# Nanobody mutations against a Spo0A-domain protein

The target is a protein from Eubacteriales that contains the C-terminal domain of the sporulation initiation factor Spo0A. The site is a mostly helical surface that mixes hydrophobic and charged side chains. The binder is a nanobody of 118 residues.

Target sequence: MDAEQLLRHLGATGRLVGFQYAAYMIDRVVREPNDIQLITKRLYPETARRFHTSASAVERAVRTLVRVIWQKEDHSFFNEVVGVPLTHSPSVSDFIDMSAAFLRRLNAQENTDESAYPSK

Starting nanobody: QVQLVEYGGGSVQAGGYLRLSCVASGSISSFSLLGWYRQAPGKERELVASITGGGVTAYADSVKGRFTISRDNAKNTVYLQMNSLKPEDTAVYYCAAVTIKPEFTMYWGQGTQVTVSS

Co-folded model of the target and the binder:
């Protein structure tokens, strides 16, 4: 599963400006988990450069995306991804981190050696 | 332990259709995510389609618009409707299920062969 597929499962659509920004940042944090600690100094500016916008526009667009996901009538899958029922909307940083952590765990299980996982 | 069994694989000509079924030994309403993966000879296994407990679907770009995942909780069954089949869809198709609690666990079926000839 990639970040765009996860975002669609969370109830986001590609029509939201922040969709592409969130997908890029989630994929970055999947590969480099420590980049979440540098969201303001690295992730926002680098995302802004890639998409020809400002770091503040990236943050606002992703915050809007998170709000849309949180306001879905059924966000039960989001609660399962984070592992606990949330009582309030997560921050952009927490959202990116938890989404990347879910994808890392899923990717590890996809690569686990199983009897139903044939060689070639 | 949960067992998953795939049905409906076979051979079809390009432009044809198949419907895969995956029957679970237990309730599928307990899974956070259900999906279909495929693996062609010499290729890595790839996620084709997935569906959440709430019924939200997602697809690989290569199958979008041609394949449809669905579920029937009463029958403990997940389906993959495959339309407009192409030779590049030839693979072993695996059903998969994910539980997140109490531990993140992924279950696999044995796989079913799909062959699309030109």
């Amino acid at each position: 599963m990639d970040a765009e597929q996860l975002l669609r499962h969370l109830g986001a659509t590609g029509r939201l400006v922040g969709f592409q920004y969130a997908a890029y940042m989630i994929d970055r944090v999947v590969r480099e988990p420590n980049d979440i600690q540098l969201i303001t100094k690295r992730l926002y500016p680098e995302t802004a450069r890639r998409f020809h916008t400002s770091a503040s526009a990236v943050e606002r667009a992703v915050r809007t995306l998170v709000r849309v996901i949180w306001q879905k009538e059924d966000h039960s899958f989001f609660n399962e991804v984070v592992g606990v029922p949330l009582t309030h909307s997560p921050s952009v940083s927490d959202f990116i981190d938890m989404s990347a952590a879910f994808l890392r765990r899923l990717n590890a299980q996809e690569n686990t050696d199983e009897s139903a996982y044939p060689s070639k | 332990q949960v067992q998953l069994v795939e049905y409906g694989g076979g051979s079809v000509q390009a432009g044809g259709y198949l419907r895969l079924s995956c029957v679970a030994s237990g309730s599928i309403s307990s899974f956070s995510l259900l999906g279909w993966y495929r693996q062609a000879p010499g290729k890595e296994r790839e996620l084709v389609a997935s569906i959440t407990g709430g019924g939200v679907t997602a697809y690989a770009d290569s199958v979008k618009g041609r394949f449809t995942i669905s579920r029937d909780n009463a029958k403990n069954t997940v389906y993959l409707q495959m339309n407009s089949l192409k030779p590049e869809d030839t693979a072993v198709y695996y059903c998969a299920a994910v539980t997140i609690k109490p531990e993140f666990t992924m279950y696999w079926g044995q796989g079913t062969q799909v062959t699309v000839s030109s």

All structures and outcomes here come from computational prediction, and none has been measured. Numbering is sequential along each chain, with no antibody scheme applied.

At the start, the nanobody's CDR2 loop gathers around target His9. CDR1 reaches target Met1, His9, Phe77 and Glu80, while CDR3 lies along the target helix bearing Phe102, Arg105, Leu106, Gln109 and Glu110. Every mutation is in the binder, and each mutant is built on and compared with the best design so far.

## The three binding loops

Make a call on Thr99Leu: keep, cut, or indifferent?

Result: Keep; predicted binding improves. Neither side chain at this CDR3 position makes steady contact with the target. Elsewhere, binder Val98 now packs against target Leu106, and binder Trp108 against target Glu110, so leucine may act indirectly by adjusting the loop. Leu99 is carried forward.

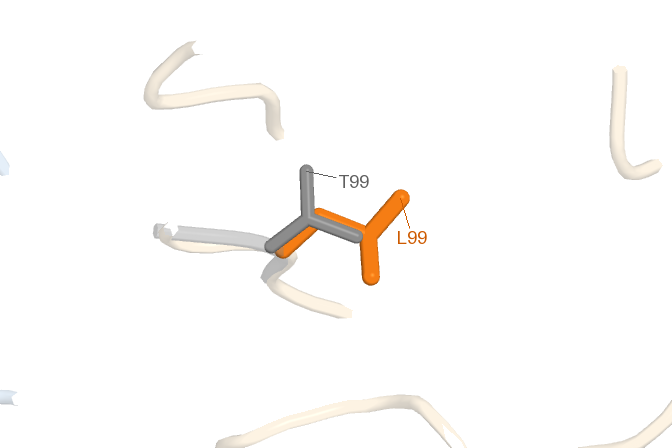
Thr99Leu, with no target residue near enough to draw; close-ups show old side chains in gray, new ones in orange and target residues in blue. Only one of the repeated predictions is pictured each time, with dashes for its possible hydrogen bonds; the text goes by what most predictions agree on, which may be fewer bonds.

Does Leu33Val/Ser50Ala gain or lose predicted affinity?

Result: It loses a great deal, and no reliable complex is predicted. In CDR1, Leu33 rests against target Met1, His9 and Phe77, while Ser50 in CDR2 hydrogen-bonds to that histidine. Valine has less reach and alanine has no hydroxyl, so either could be responsible.

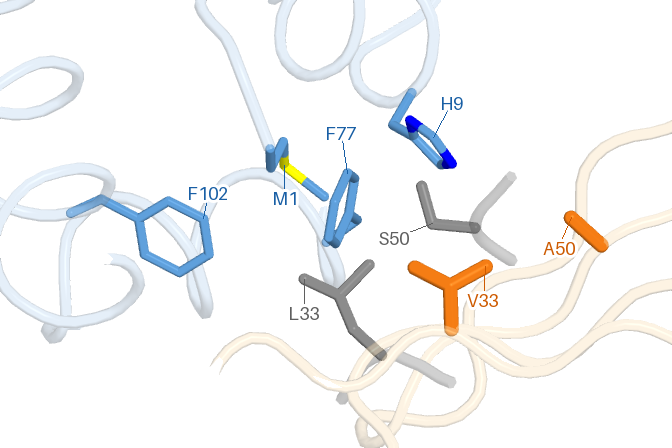
Leu33Val/Ser50Ala with target Met1, His9, Phe77 and Phe102.

Claim: Met106Phe makes a better binder. Agree or disagree?

Result: Disagree; it is predicted to bind worse. Both side chains at this CDR3 position pack against target Leu106, Gln109 and Glu110, so the contacts do not explain the decline. A rigid ring may fit these surroundings less easily than flexible methionine.

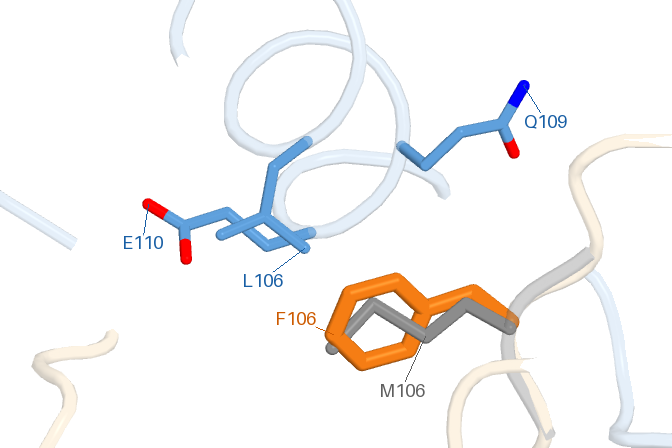
Met106Phe with target Leu106, Gln109 and Glu110.

Would Ser50Tyr/Thr57Ser be worth keeping?

Result: No, predicted binding declines sharply, and the mutant has no dependable pose. Both positions lie in CDR2, where Thr57 only grazes target Arg8 and His9. A bulky ring in place of the serine that bonds to target His9 is the likelier problem, though the pair cannot be separated.

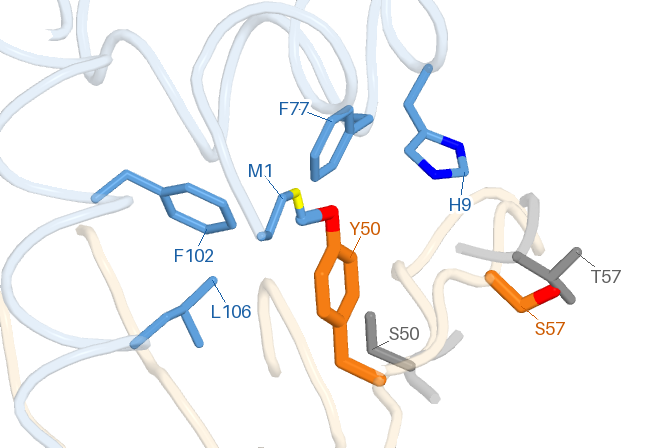
Ser50Tyr/Thr57Ser with target Met1, His9, Phe77, Phe102 and Leu106.

Should Ala58Ser/Phe104Val be considered a downgrade?

Result: Yes, a predicted downgrade. In CDR2, Ser58 touches target Gln5 and His9 as alanine does. In CDR3, Val104 retains target Phe102, Arg105 and Leu106 but loses Gln109, although binder Met106 gains a backbone hydrogen bond to that glutamine. Reduced hydrophobic coverage or the added hydroxyl could account for the loss.

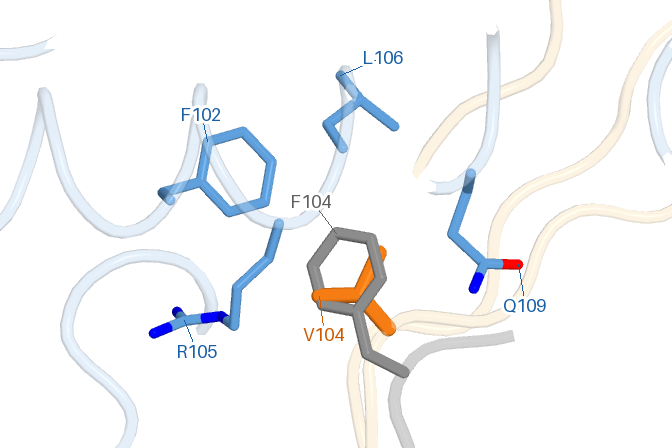
Phe104Val with target Phe102, Arg105, Leu106 and Gln109.

What is the call on Phe104Ile/Met106Phe: keep, cut, or indifferent?

Result: Keep; computed binding improves. Ile104 packs against target Arg105, Leu106 and Gln109 but not Phe102, and binder Phe106 keeps methionine's partners. Binder Val98 loses its packing against target Leu106, so extra contacts are not the explanation.

Since Met106Phe alone is unfavorable, the gain depends on Ile104, by itself or in combination. Perhaps one ring fits this stretch of CDR3 better than two. Both mutations are carried forward.

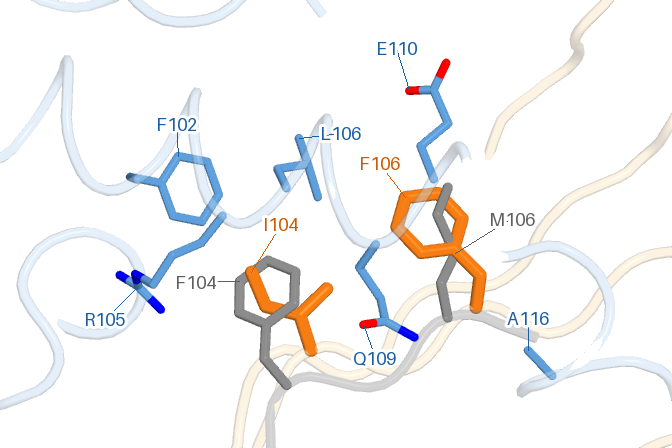
Phe104Ile/Met106Phe with target Phe102, Arg105, Leu106, Gln109, Glu110 and Ala116.

## CDR2 and the base of CDR3

Does Ser50Asn gain or lose predicted affinity against the best design so far?

Result: It loses heavily. Asparagine preserves the hydrogen bond to target His9 and adds packing there. Binder Tyr59 gains a backbone hydrogen bond to target Gln5, while binder Trp108 loses touch with target Tyr117. These contacts hardly explain so large a drop, but this single mutation suggests that serine's small size matters alongside its bond.

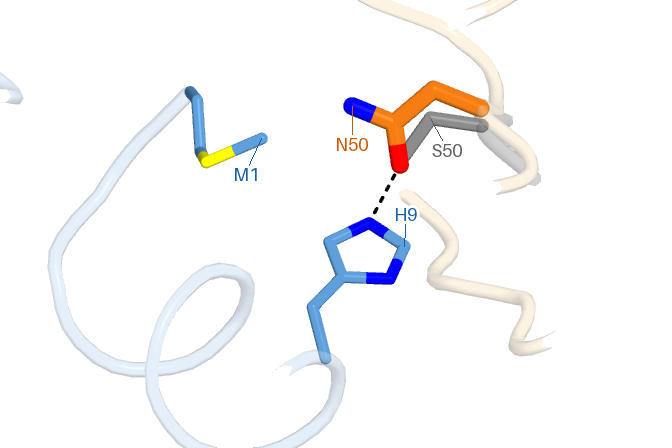
Ser50Asn with target Met1 and His9.

Claim: Val98Trp makes a better binder. Agree or disagree?

Result: Disagree; it is predicted to bind far worse, with no convincing placement on the target. Val98, at the base of CDR3, only brushes target Leu106. A light contact need not mean spare room, and tryptophan probably crowds the interface or the loop itself.

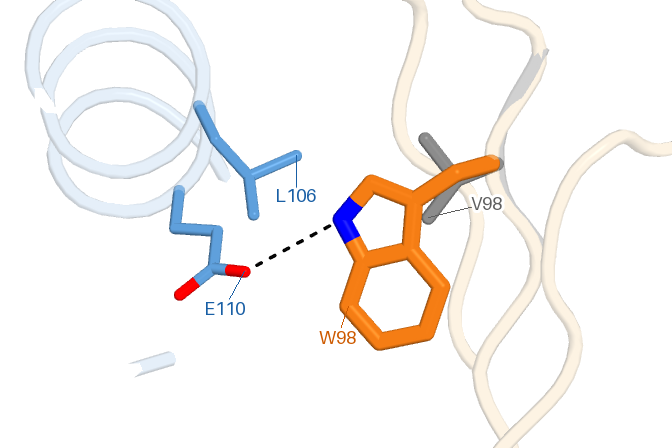
Val98Trp with target Leu106 and Glu110.

If Ala58Pro/Tyr59Met were adopted, would it be worth keeping?

Result: No, expected binding falls steeply and the pose becomes uncertain. Ala58 sits against target Gln5 and His9, and Tyr59 skims the same glutamine. Proline restricts the backbone and removes its amide hydrogen, which could distort this CDR2 strand. Losing the tyrosine ring may also contribute.

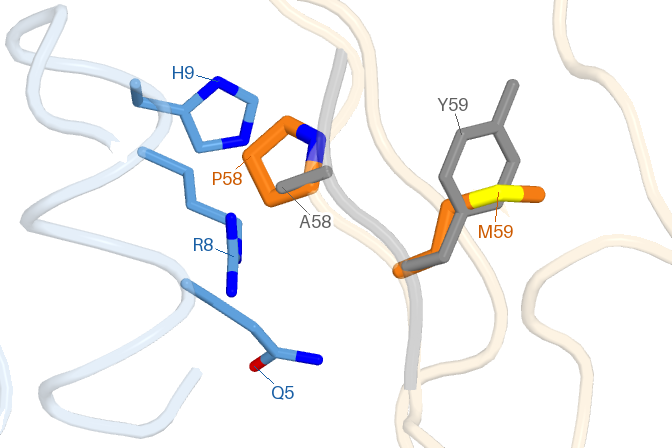
Ala58Pro/Tyr59Met, laid onto the earlier design's pose, with target Gln5, Arg8 and His9.

Is Gly53Arg/Thr57Pro a downgrade from the best design so far?

Result: No, a predicted upgrade. Gly53 in CDR2 has no lasting target contact, whereas Arg53 forms a salt bridge with target Glu80. Pro57, like threonine, makes only glancing contact with target Arg8 and His9. The charge pair is an attractive explanation, but proline might also steady the loop, and neither is tested alone. Both are carried forward.

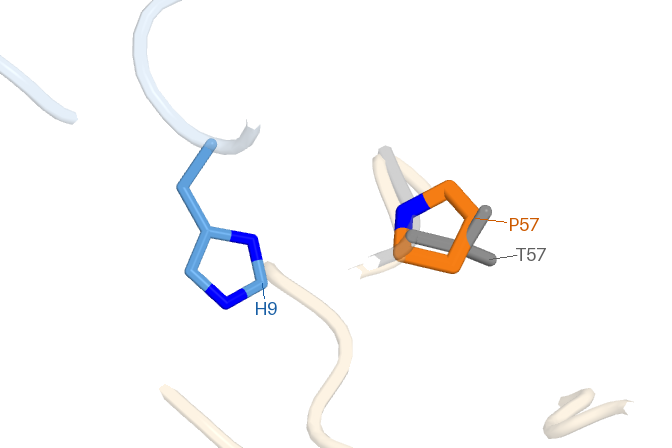
Thr57Pro with target His9.

## The edges of CDR1 and CDR3

Make a call on Thr105Ile: keep, cut, or indifferent?

Result: Indifferent; predicted binding is flat. Thr105 in CDR3 grazes target Gln109, and isoleucine finds no steady partner. Binder Ile104, which reaches target Phe102 in the best design so far, loses that contact. Added hydrophobicity seems to offer little here, and threonine stays.

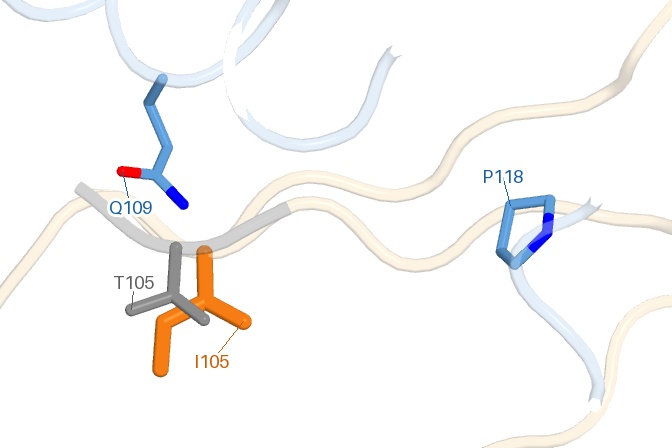
Thr105Ile with target Gln109 and Pro118.

Does Leu34His/Glu103Gly gain or lose affinity?

Result: Neither; computed affinity is about the same. Position 34 in CDR1 and position 103 in CDR3 lack steady target contacts before and after, which may be why such different chemistry is tolerated. Neither mutation is adopted.

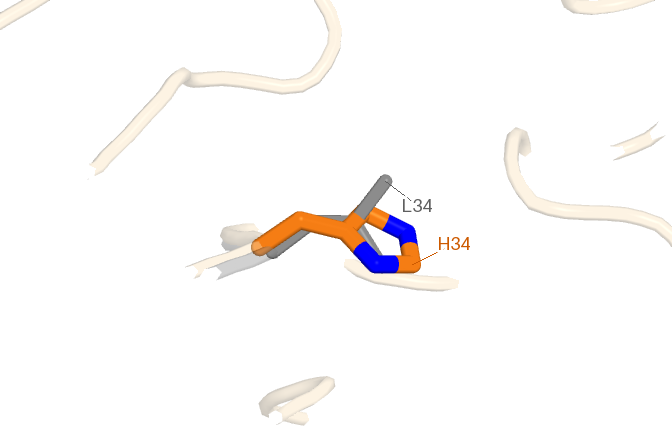
Leu34His, with no target residue near enough to draw.

Claim: Val98Ile/Thr105Ile makes a better binder. Agree or disagree?

Result: Disagree; the prediction is about equal. Ile98 touches target Leu106 as lightly as valine does, and Ile105 again gives up the faint contact with target Gln109. Binder Ile100 picks up target Phe77 without evident benefit, and the pair is left behind.

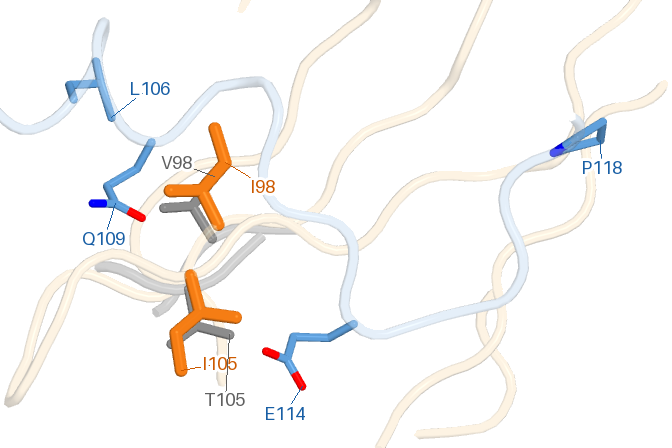
Val98Ile/Thr105Ile with target Leu106, Gln109, Glu114 and Pro118.

## CDR2 around target His9

Would Thr52Phe/Tyr59Trp be worth keeping?

Result: No, modelled binding declines greatly. Thr52 packs against target His9 and Phe77, whereas Phe52 leaves the histidine and lies against target Ser76 and Phe77. Trp59 keeps the backbone hydrogen bond to target Gln5 and adds another, plus packing, with target Arg8. The lost histidine contact may outweigh these gains, though either larger ring could be at fault.

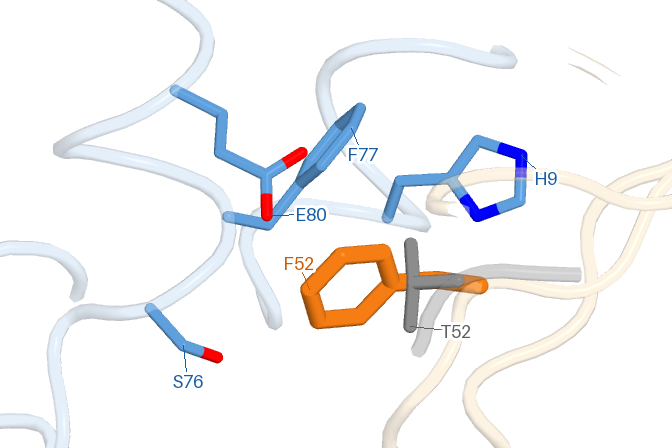
Thr52Phe with target His9, Ser76, Phe77 and Glu80.

Should Ser50Val/Val56Ser be considered a downgrade?

Result: Yes, a large predicted downgrade, with no trustworthy pose. Both original residues hold target His9, Ser50 through a hydrogen bond and Val56 through packing and a backbone hydrogen bond. Swapping them preserves composition but probably misplaces both the hydroxyl and the hydrophobic surface.

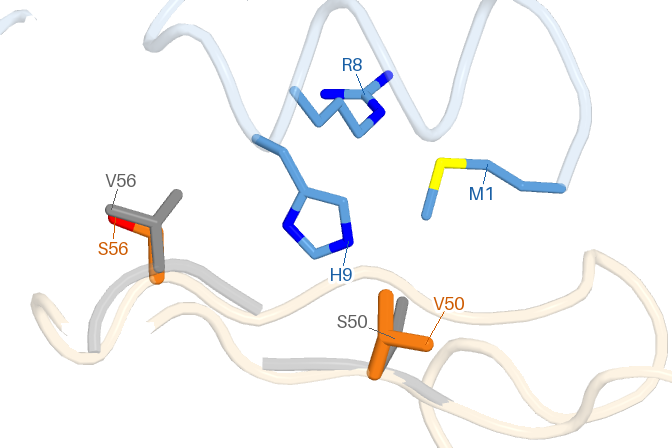
Ser50Val/Val56Ser, laid onto the earlier design's pose, with target Met1, Arg8 and His9.

What is the call on Val56Asn/Ala58Leu: keep, cut, or indifferent?

Result: Cut; predicted binding worsens greatly. Asn56 keeps the backbone bond to target His9 and adds hydrogen bonds to the backbone of target Arg8 and His9, but loses valine's packing. Leu58 adds target Arg8 to alanine's partners.

Meanwhile, binder Leu33 and Leu47 both lose target Met1, and binder Asp61 moves away from the like-charged target Glu4. The new side chains may shift the nanobody, at a cost in hydrophobic contact that the gains do not repay.

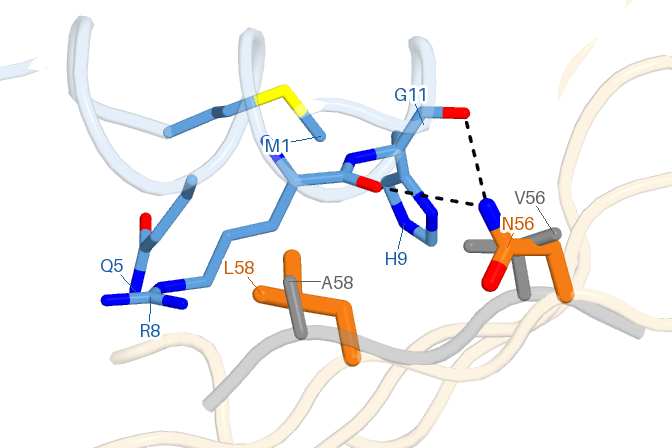
Val56Asn/Ala58Leu with target Met1, Gln5, Arg8, His9 and Gly11.

## The hydrophobic contacts of CDR3 and CDR1

Does Ile104Tyr/Phe106Asn gain or lose predicted affinity?

Result: It loses a great deal. Tyr104 keeps all of isoleucine's partners, adding a hydrogen bond to target Arg105 and a backbone one to target Gln109. Asn106 retains only that glutamine, giving up target Leu106 and Glu110. Although binder Val98 regains packing against the leucine, a small polar residue probably covers this surface poorly. Tyrosine's share in the outcome is unknown.

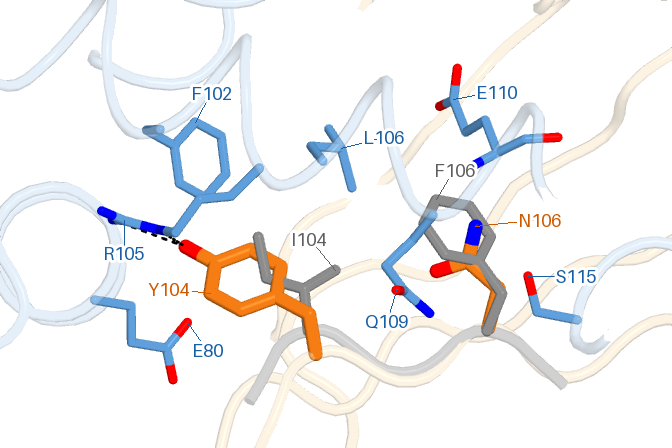
Ile104Tyr/Phe106Asn with target Glu80, Phe102, Arg105, Leu106, Gln109, Glu110 and Ser115.

Claim: Leu33Ala/Pro57Tyr makes a better binder. Agree or disagree?

Result: Disagree; it is expected to bind far worse, and no reliable complex emerges. Alanine is probably too short to span target Met1, His9 and Phe77 as leucine does. This echoes the mutant containing Leu33Val, but replacing Pro57, on the fringe of target Arg8 and His9, could also matter.

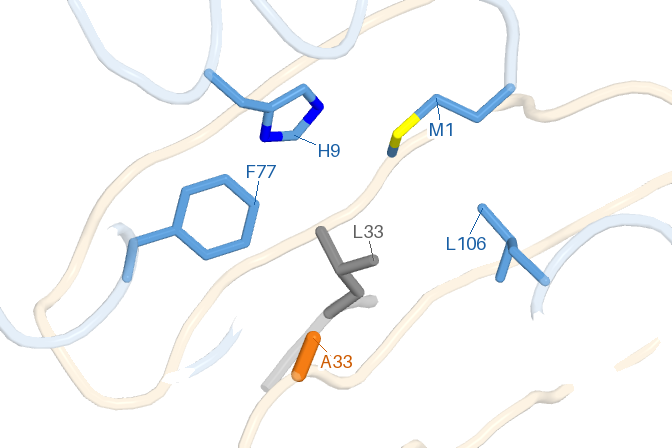
Leu33Ala with target Met1, His9, Phe77 and Leu106.

Would Val98Ile on its own be worth keeping?

Result: Not especially; predicted binding barely changes. The contact with target Leu106 remains light, and binder Ile100 again reaches target Phe77. Position 98 appears to accommodate one extra carbon, though not the bulk of tryptophan. Valine stays.

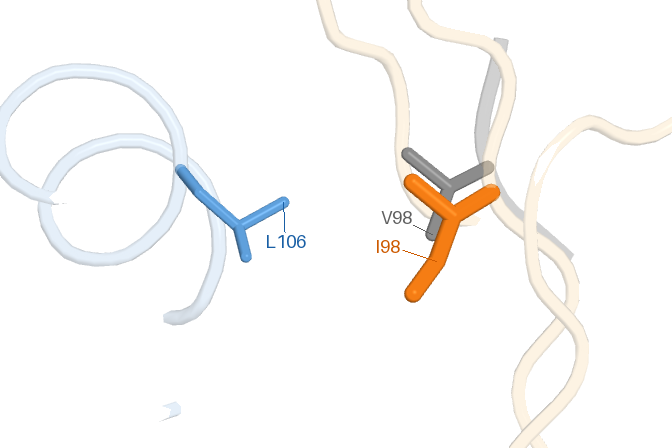
Val98Ile with target Leu106.

## The whole interface

The best design overall carries Gly53Arg/Thr57Pro/Thr99Leu/Phe104Ile/Met106Phe. It is predicted to bind far better than the starting nanobody, and its interface is modelled with confidence.

Final nanobody: QVQLVEYGGGSVQAGGYLRLSCVASGSISSFSLLGWYRQAPGKERELVASITRGGVPAYADSVKGRFTISRDNAKNTVYLQMNSLKPEDTAVYYCAAVLIKPEITFYWGQGTQVTVSS

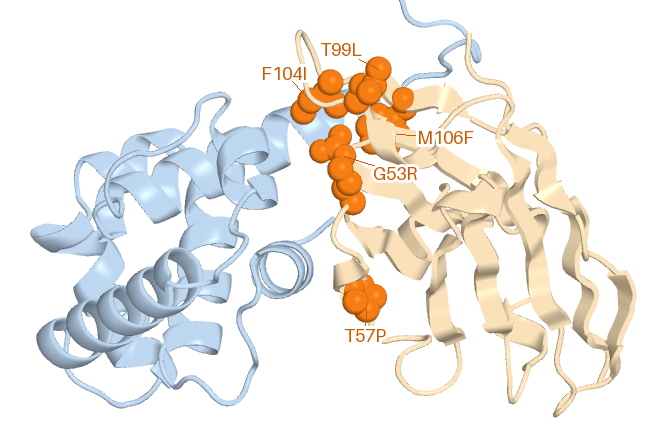
The final complex, with the target pale blue, the binder pale orange and side chains that differ from the start as orange spheres.

Around target His9, the predictions favor a close fit: a small hydroxyl at binder Ser50, compact side chains at Thr52, Val56 and Ala58, and a hydrophobic Leu33 long enough to reach target Met1 and Phe77 too. Only Ser50 is tested alone, so the evidence for the others is less direct.

Along the helix bearing target Leu106, they favor hydrophobic coverage by binder Ile104 paired with Phe106. At the base of CDR3, a modest aliphatic residue suits position 98, and Leu99 appears to help indirectly. Near target Glu80, which hydrogen-bonds to binder Ser32, they favor positively charged Arg53, introduced together with Pro57.

The predictions argue against crowding binder positions 50 and 98, shortening Leu33, putting proline at 58 or pairing phenylalanines at 104 and 106. Above all, they discourage trading hydrophobic packing for extra hydrogen bonds.